# Editing a minibinder against arsenate reductase

A surface leucine, greasy amid several glutamates, is the most distinctive residue of this site on arsenate reductase (glutaredoxin) from Gammaproteobacteria. A 94-residue minibinder faces it, mainly with its fourth and fifth helices. All structures and binding outcomes here are computational estimates, and none has been measured.

Target sequence: MVDRTMRVEIWHRPTCSNSRGALEIILEAGIEPVIVDYVNNPPDKTRLKKAIKDAGLRVRDAIRSKEPEYQAQGLDDPTLSDDALLQAMVRTPKLINRPFVFTAKGTRLCRPPETVLEIL

Starting binder: SKEEELTRKLVLAFGYLFAGDYKKAKKLADEIKKDPEAAKLDLAPLLRYLVAIANKRIKAGGKDKKLKKKAKRLKDFIKKRFPKFVDKKYFDDQ

Predicted starting complex, target first:
Amino acid sequence: MVDRTMRVEIWHRPTCSNSRGALEIILEAGIEPVIVDYVNNPPDKTRLKKAIKDAGLRVRDAIRSKEPEYQAQGLDDPTLSDDALLQAMVRTPKLINRPFVFTAKGTRLCRPPETVLEIL
Amino acid sequence: SKEEELTRKLVLAFGYLFAGDYKKAKKLADEIKKDPEAAKLDLAPLLRYLVAIANKRIKAGGKDKKLKKKAKRLKDFIKKRFPKFVDKKYFDDQ
Repeated sequence: MVDRTMRVEIWHRPTCSNSRGALEIILEAGIEPVIVDYVNNPPDKTRLKKAIKDAGLRVRDAIRSKEPEYQAQGLDDPTLSDDALLQAMVRTPKLINRPFVFTAKGTRLCRPPETVLEIL
Repeated sequence: SKEEELTRKLVLAFGYLFAGDYKKAKKLADEIKKDPEAAKLDLAPLLRYLVAIANKRIKAGGKDKKLKKKAKRLKDFIKKRFPKFVDKKYFDDQ
């Protein structure tokens, strides 16, 4: 039986193997998650900051440095504030690393995908 | 304790999975699910995931190299989550 009382939200990017892997684990665990296309429906800065904090991360740990926009916007500059980084991530959502997963037990950036098992 | 017994069984079921004993893994997972105390331990999602993997491996005849890679990452998770119950026989990569 699918456990429909388990609230799970995933910030999903279908082209990302970690994101697909985490979603697969959630589904195979019998859970129907809320799937958020965060690139086209990005969080606001407040929500993003909270997600990063709740995941136990620094803001720089949550930026995808492999995106071309990372270098193009000069985000490798270590003197940039957390607020400047958060603004860049909200304006260019591909910069947000993925997948973030949210459950009643907590928040994780699920890289590797099996990290999601900590909060299911 | 009942909690320790069920957790030991769960870790052993993952051990069987990693050893390729998918039917034993599934059988033990089913035994855990029958115990009413298992629901109190919030193990149901992890058990369902274990059974799903075992079923895929049984269907595939153990040939899916992608599942072997997942096994390594899953071993690392189980070792971190349940360090007291890990048997080197099943969880040693060497």

That leucine is target Leu117, initially covered by binder Leu46, Tyr49 and Phe77. Around it, binder lysines and an arginine pair with target Glu24, Glu28, Glu114 and Glu118. Each variant edits the working design, meaning the best binder so far.

## K34N and R48N

Binder Lys34, in helix 2, has no lasting target contact. Binder Arg48, in helix 4, rests against target Ala29 and hydrogen-bonds to its backbone. Predicted binding after these edits is better than that of the starting design, and both are kept.

Asn34 stays out of the interface, while Asn48 preserves both Ala29 contacts. A shorter side chain may make the same bond with less flexibility to give up, but neither edit can be credited alone.

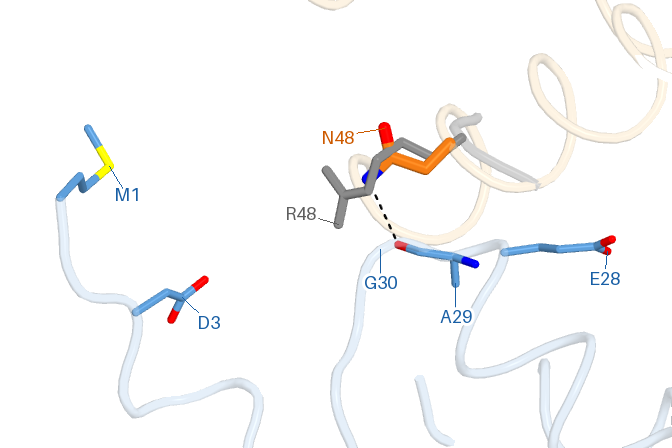
R48N beside target Met1, Asp3, Glu28, Ala29 and Gly30, with the old side chain gray, the new one orange and target residues blue. The close-ups each come from a single predicted structure, whose polar contacts are dashed; only those that persist from model to model count as bonds in the text.

## F77Y

Binder Phe77, in helix 5, lies against target Leu117 and Glu118. As a result of F77Y, much predicted affinity is lost, so Phe77 stays.

Tyr77 keeps both contacts and adds a hydrogen bond to the Leu117 backbone. Stripping water from the hydroxyl may cost more than that bond returns.

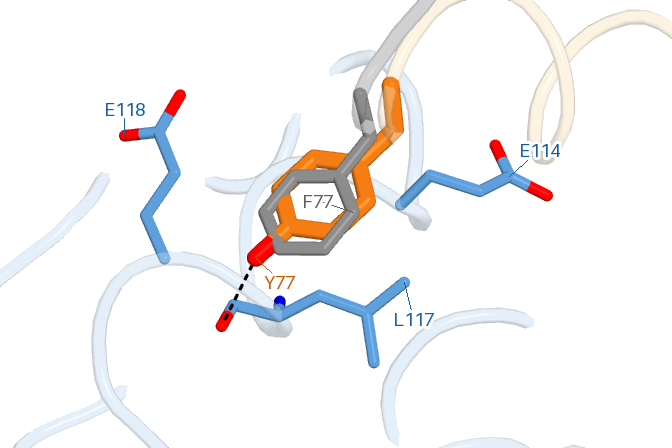
F77Y with target Glu114, Leu117 and Glu118.

## L74K

Binder Leu74, in helix 5, only grazes target Leu117. With L74K, the binder ends up binding worse in the prediction, and the edit is dropped.

Lys74 forms a salt bridge with target Glu114, but binder Leu46 loses its packing against Leu117. A charge this close to the hydrophobic patch may unsettle it.

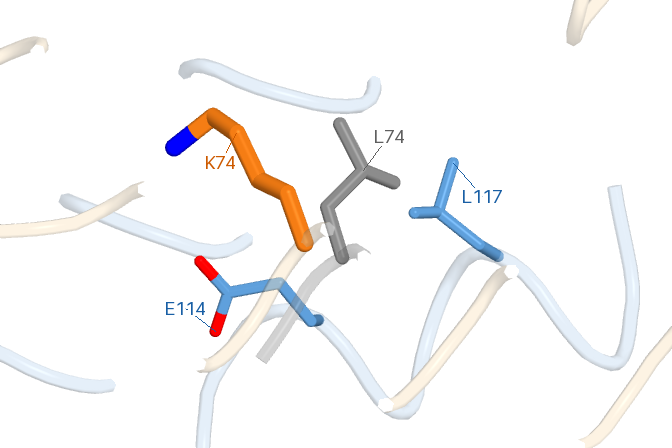
L74K with target Glu114 and Leu117.

## L47I and V51I

Binder Leu47 and Val51 sit in helix 4 without consistently touching the target. Carrying both edits, the design is predicted to be a stronger binder than the working design, and replaces it.

Neither isoleucine gains a stable target contact, so the contacts do not explain the improvement.

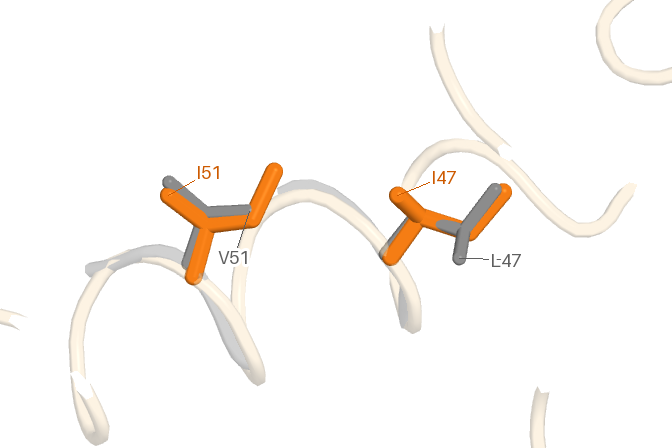
L47I and V51I, with no target residue near enough to draw.

## D42T and K56R

Binder Asp42, in a loop, forms a salt bridge with target Lys105, while binder Lys56, in helix 4, bridges target Glu24 and Glu28. This variant's modelled engagement with the target fades sharply, and neither edit is kept.

Thr42 merely brushes Lys105, and Arg56 pairs with Glu28 alone. Lost charge pairing is the likely cause, though each edit's share is unknown.

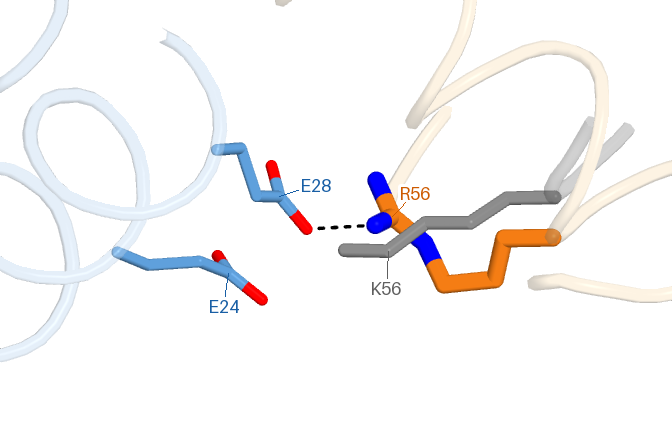
K56R with target Glu24 and Glu28.

## N48V and K56S

Binder Asn48 hydrogen-bonds to the backbone of target Ala29, and binder Lys56 pairs with target Glu24 and Glu28. Computed binding after these edits is far worse than that of the working design, which stands.

Val48 touches target Val2 and Ala29, but its side chain cannot hydrogen-bond, and Ser56 falls out of contact. Binder Ala44 now meets target Met1 and Val2, and binder Tyr49 meets Ala29. The added packing apparently cannot replace the polar contacts.

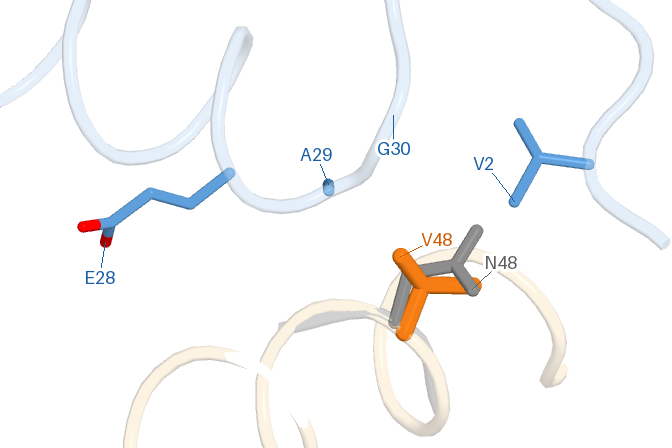
N48V with target Val2, Glu28, Ala29 and Gly30.

## L17Y

Binder Leu17, in helix 1, makes no regular contact with the target. As a result of L17Y, predicted affinity is gained, and the edit joins the working design.

Tyr17 makes none either. An effect on the binder's own fold is possible, but the contacts offer no explanation.

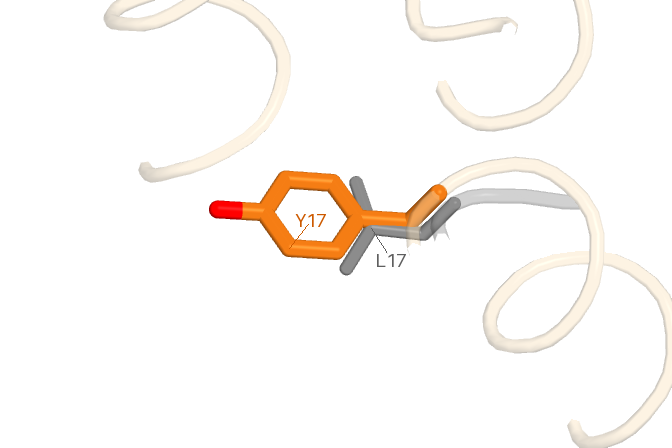
L17Y, with no target residue within drawing range.

## Y49K and F77Y

Binder Tyr49, in helix 4, spans target Ile25, Glu28 and Leu117, while binder Phe77 covers target Leu117 and Glu118. With this pair, the binder ends up binding far worse in the model, so both are discarded.

The binder adopts a different pose, with Lys49 paired to Glu28 and Tyr77 off the target. Losing both rings from Leu117 plausibly removes the hydrophobic anchor.

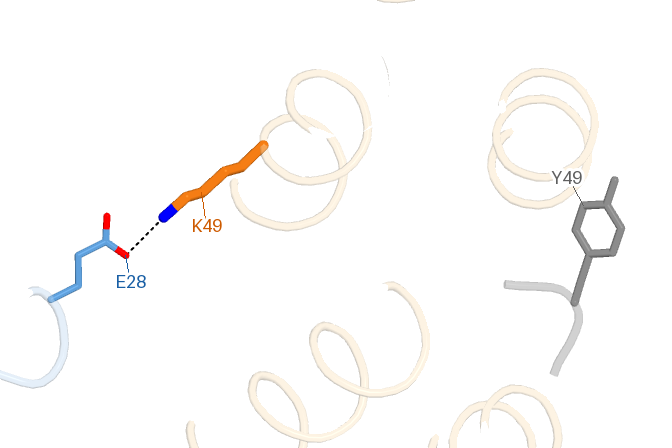
Y49K with target Glu28, the old binder laid onto the new pose.

## Y49N

Here binder Tyr49, lying across target Ile25, Glu28 and Leu117, becomes asparagine. Carrying Y49N, the design is expected to be a far weaker binder than the working design, and is set aside.

No reliable pose emerges, so there are no new contacts to read. A small polar amide probably cannot cover the surface the ring does.

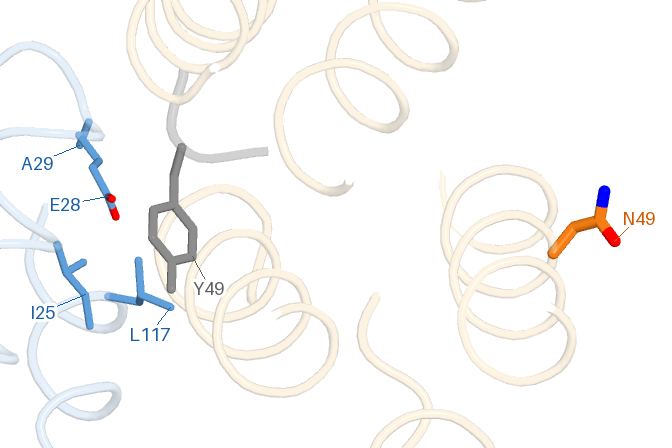
Y49N laid onto the earlier design's pose, with target Ile25, Glu28, Ala29 and Leu117.

## F77Y on the updated working design

Binder Phe77 still contacts target Leu117 and Glu118, now in a design containing L47I, V51I and L17Y. The F77Y variant's predicted engagement fades, though less steeply than before, and Phe77 remains.

Tyr77 again keeps the packing and bonds to the Leu117 backbone. A loss in both backgrounds suggests that the hydroxyl itself suits this spot poorly.

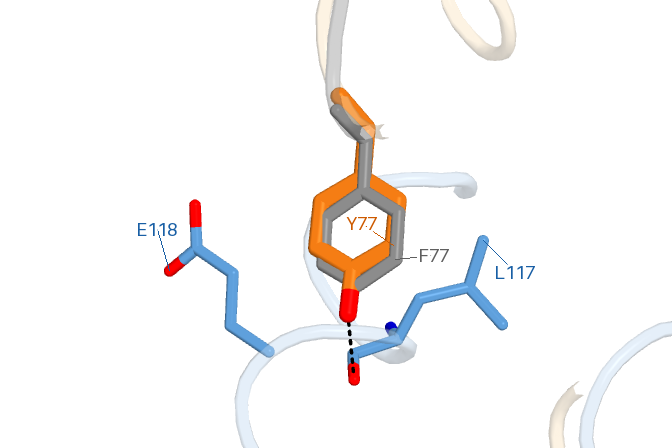
F77Y with target Leu117 and Glu118.

## Y49W

This edit enlarges the ring of binder Tyr49, which rests on target Ile25, Glu28 and Leu117. Predicted binding after Y49W is far worse than that of the working design, so tyrosine stays.

Trp49 keeps those partners, adds target Ala29 and hydrogen-bonds to Glu28. These contacts do not account for the loss, although the bulkier ring may fit with some strain.

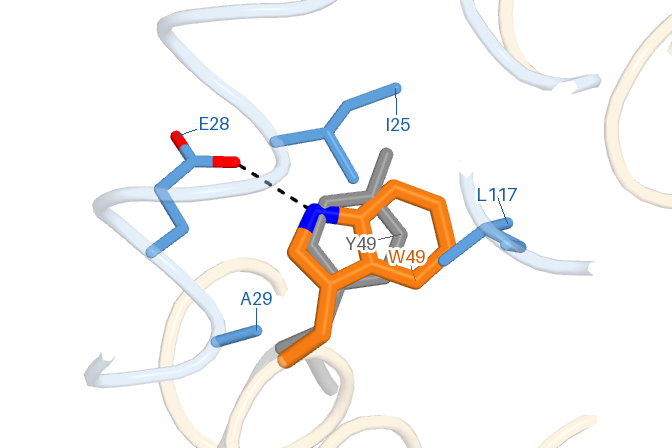
Y49W with target Ile25, Glu28, Ala29 and Leu117.

## L74V

Binder Leu74, in glancing contact with target Leu117, is shortened to valine. As a result of L74V, computed affinity is gained, and the edit is carried forward.

Val74 only skims target Glu114 and Leu117. Taken with L74K, this suggests that a compact, uncharged side chain lets its neighbors settle against the target.

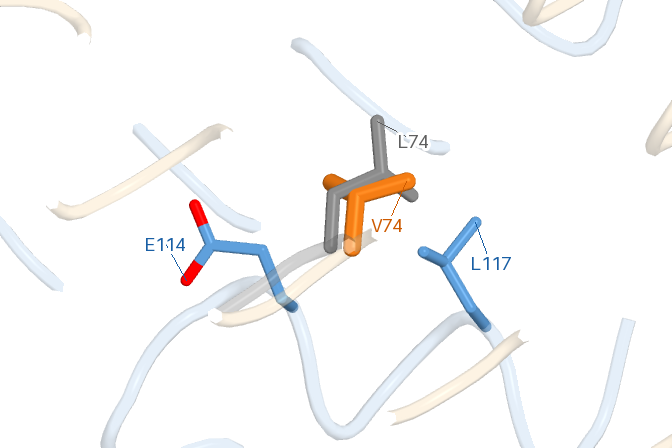
L74V with target Glu114 and Leu117.

## Y49K and K80R

Binder Tyr49 covers target Ile25, Glu28 and Leu117. Binder Lys80, in helix 5, begins paired with target Glu118 but by now hardly reaches it. With these edits, the binder ends up binding far worse in the prediction, and neither is retained.

Lys49 touches Ile25 and pairs with Glu28 but leaves Leu117, while Arg80 remains marginal. The pose shifts, and binder Asn48 trades target Ala29 for the Glu28 backbone, while binder Lys56 loses its Glu28 bridge. New packing of binder Pro45 on Ala29 and binder Leu46 on Leu117 seemingly cannot compensate.

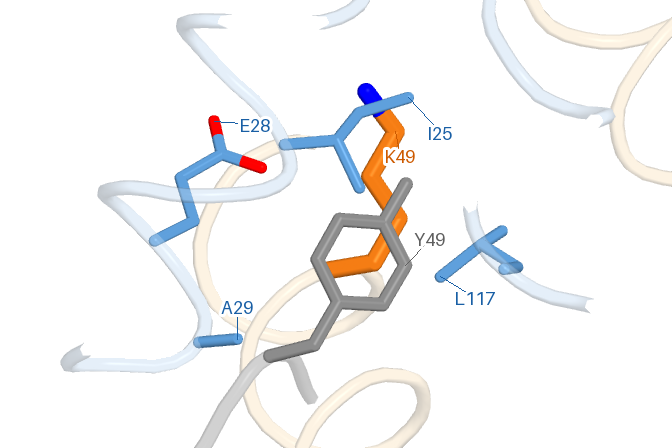
Y49K with target Ile25, Glu28, Ala29 and Leu117.

## Y49K

Now the only edit is to binder Tyr49, over target Ile25, Glu28 and Leu117. Carrying Y49K, the design is predicted to be a far weaker binder than the working design, and is dropped.

Lys49 again touches Ile25 and pairs with Glu28. Binder Leu46 and Val74 gain packing on target Leu117 and Glu114 respectively, but binder Asn48 loses target Ala29 and binder Lys56 loses Glu28. This edit alone suffices for a large loss, probably by removing the ring and competing for an already paired glutamate.

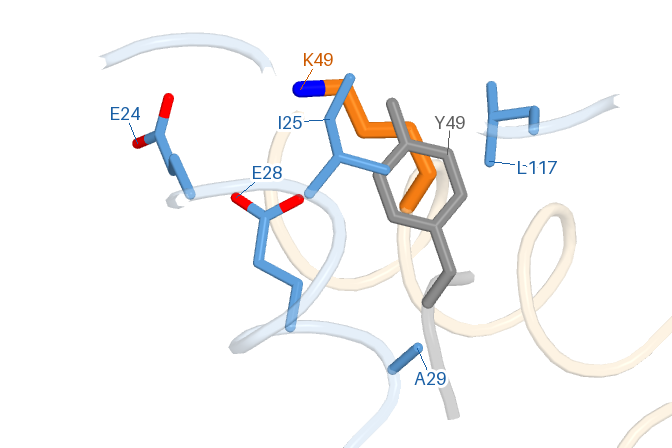
Y49K with target Glu24, Ile25, Glu28, Ala29 and Leu117.

## K70E and K80R

Binder Lys70, in helix 5, now leans on target Glu114, and binder Lys80 grazes target Glu118. This variant's computed engagement fades, leaving the working design unchanged.

Glu70 scarcely contacts Glu114, while Arg80 forms a salt bridge with Glu118. Repulsion between glutamates may outweigh that bridge, though neither edit is tested alone.

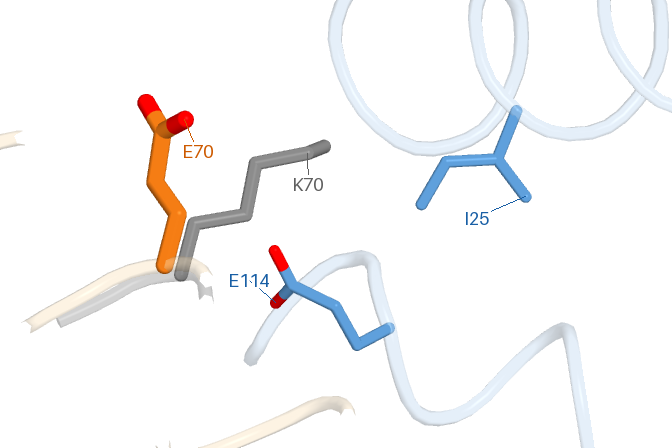
K70E with target Ile25 and Glu114.

## N48S

Binder Asn48 sits against target Ala29 and bonds to its backbone. Modelled binding after N48S is far worse than that of the working design, so Asn48 is retained.

The variant cannot be placed on the target with confidence. Serine may be too short for the backbone bond that both arginine and asparagine make.

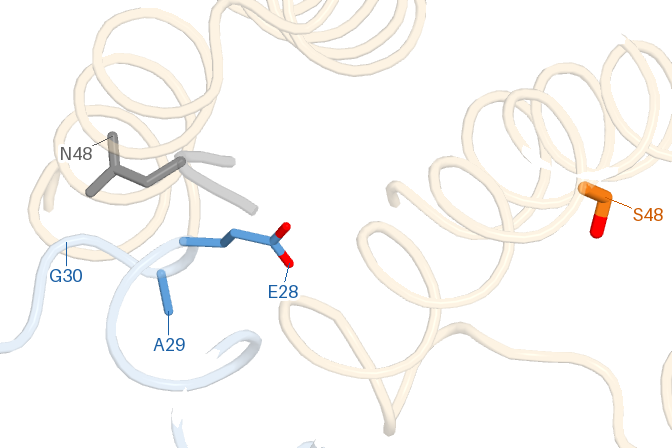
N48S laid onto the earlier design's pose, with target Glu28, Ala29 and Gly30.

## L46W

Binder Leu46, in helix 4, has only light contact with target Leu117 at this stage. As a result of L46W, a great deal of predicted affinity is lost, and the edit is left out.

Trp46 presses on target Leu117 and Glu118, and the pose shifts. Binder Tyr49 moves from target Glu28 to Glu114, binder Arg73 gains target Pro113, and binder Asn48 loses target Ala29. The large ring probably levers helix 4 out of place.

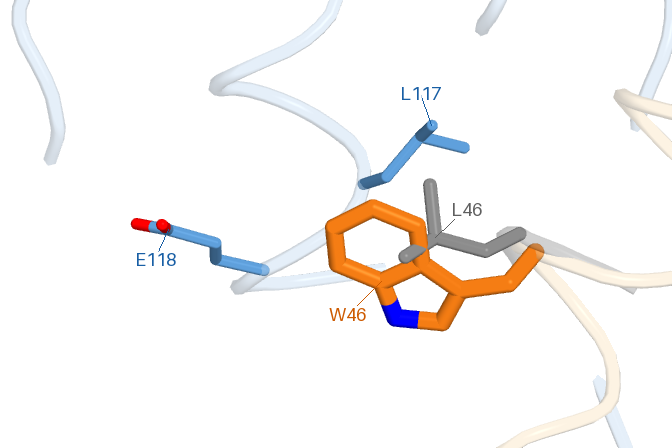
L46W with target Leu117 and Glu118, the old binder laid onto the new pose.

## The final design: L17Y, K34N, L47I, R48N, V51I and L74V

The best design overall is the working design reached with L74V. It is predicted to bind far better than the start, with a confidently modelled interface.

Final sequence: SKEEELTRKLVLAFGYYFAGDYKKAKKLADEIKNDPEAAKLDLAPLINYLIAIANKRIKAGGKDKKLKKKAKRVKDFIKKRFPKFVDKKYFDDQ

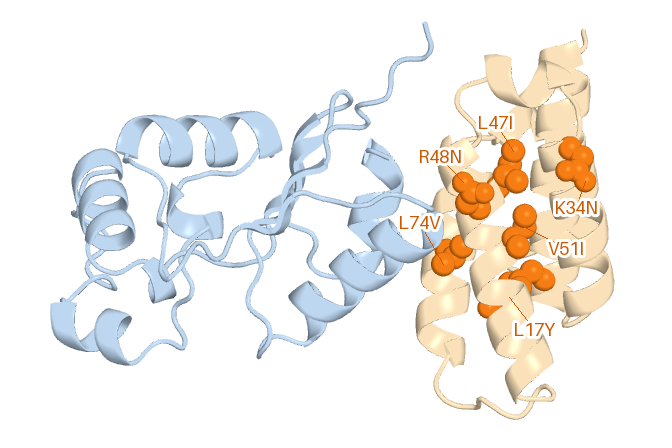
The whole final complex, with the target pale blue, the binder pale orange and side chains that differ from the start as orange spheres.

## What this target wants

The predictions favor two binder rings over target Leu117: tyrosine at 49, also reaching target Ile25 and Glu28, and phenylalanine at 77, also reaching target Glu118. Beside them they favor asparagine at 48, bonded to the backbone of target Ala29, and a compact valine at 74. Binder Pro45 and Ala52 add packing against target Leu120 and Glu28 respectively.

Around this center, the favored designs keep complementary charges. Binder Asp42 meets target Lys105, binder Lys56 meets target Glu24 and Glu28, and binder Lys70 and Arg73 meet target Glu114.

The predictions argue against tryptophan at binder position 46 or 49, lysine at 49 or 74, asparagine at 49, serine at 48 and tyrosine at 77. They also disfavor variants that disturb the surrounding charges, though that evidence comes from paired edits. Extra contacts alone are a poor guide here, and several predicted gains come from positions outside the interface.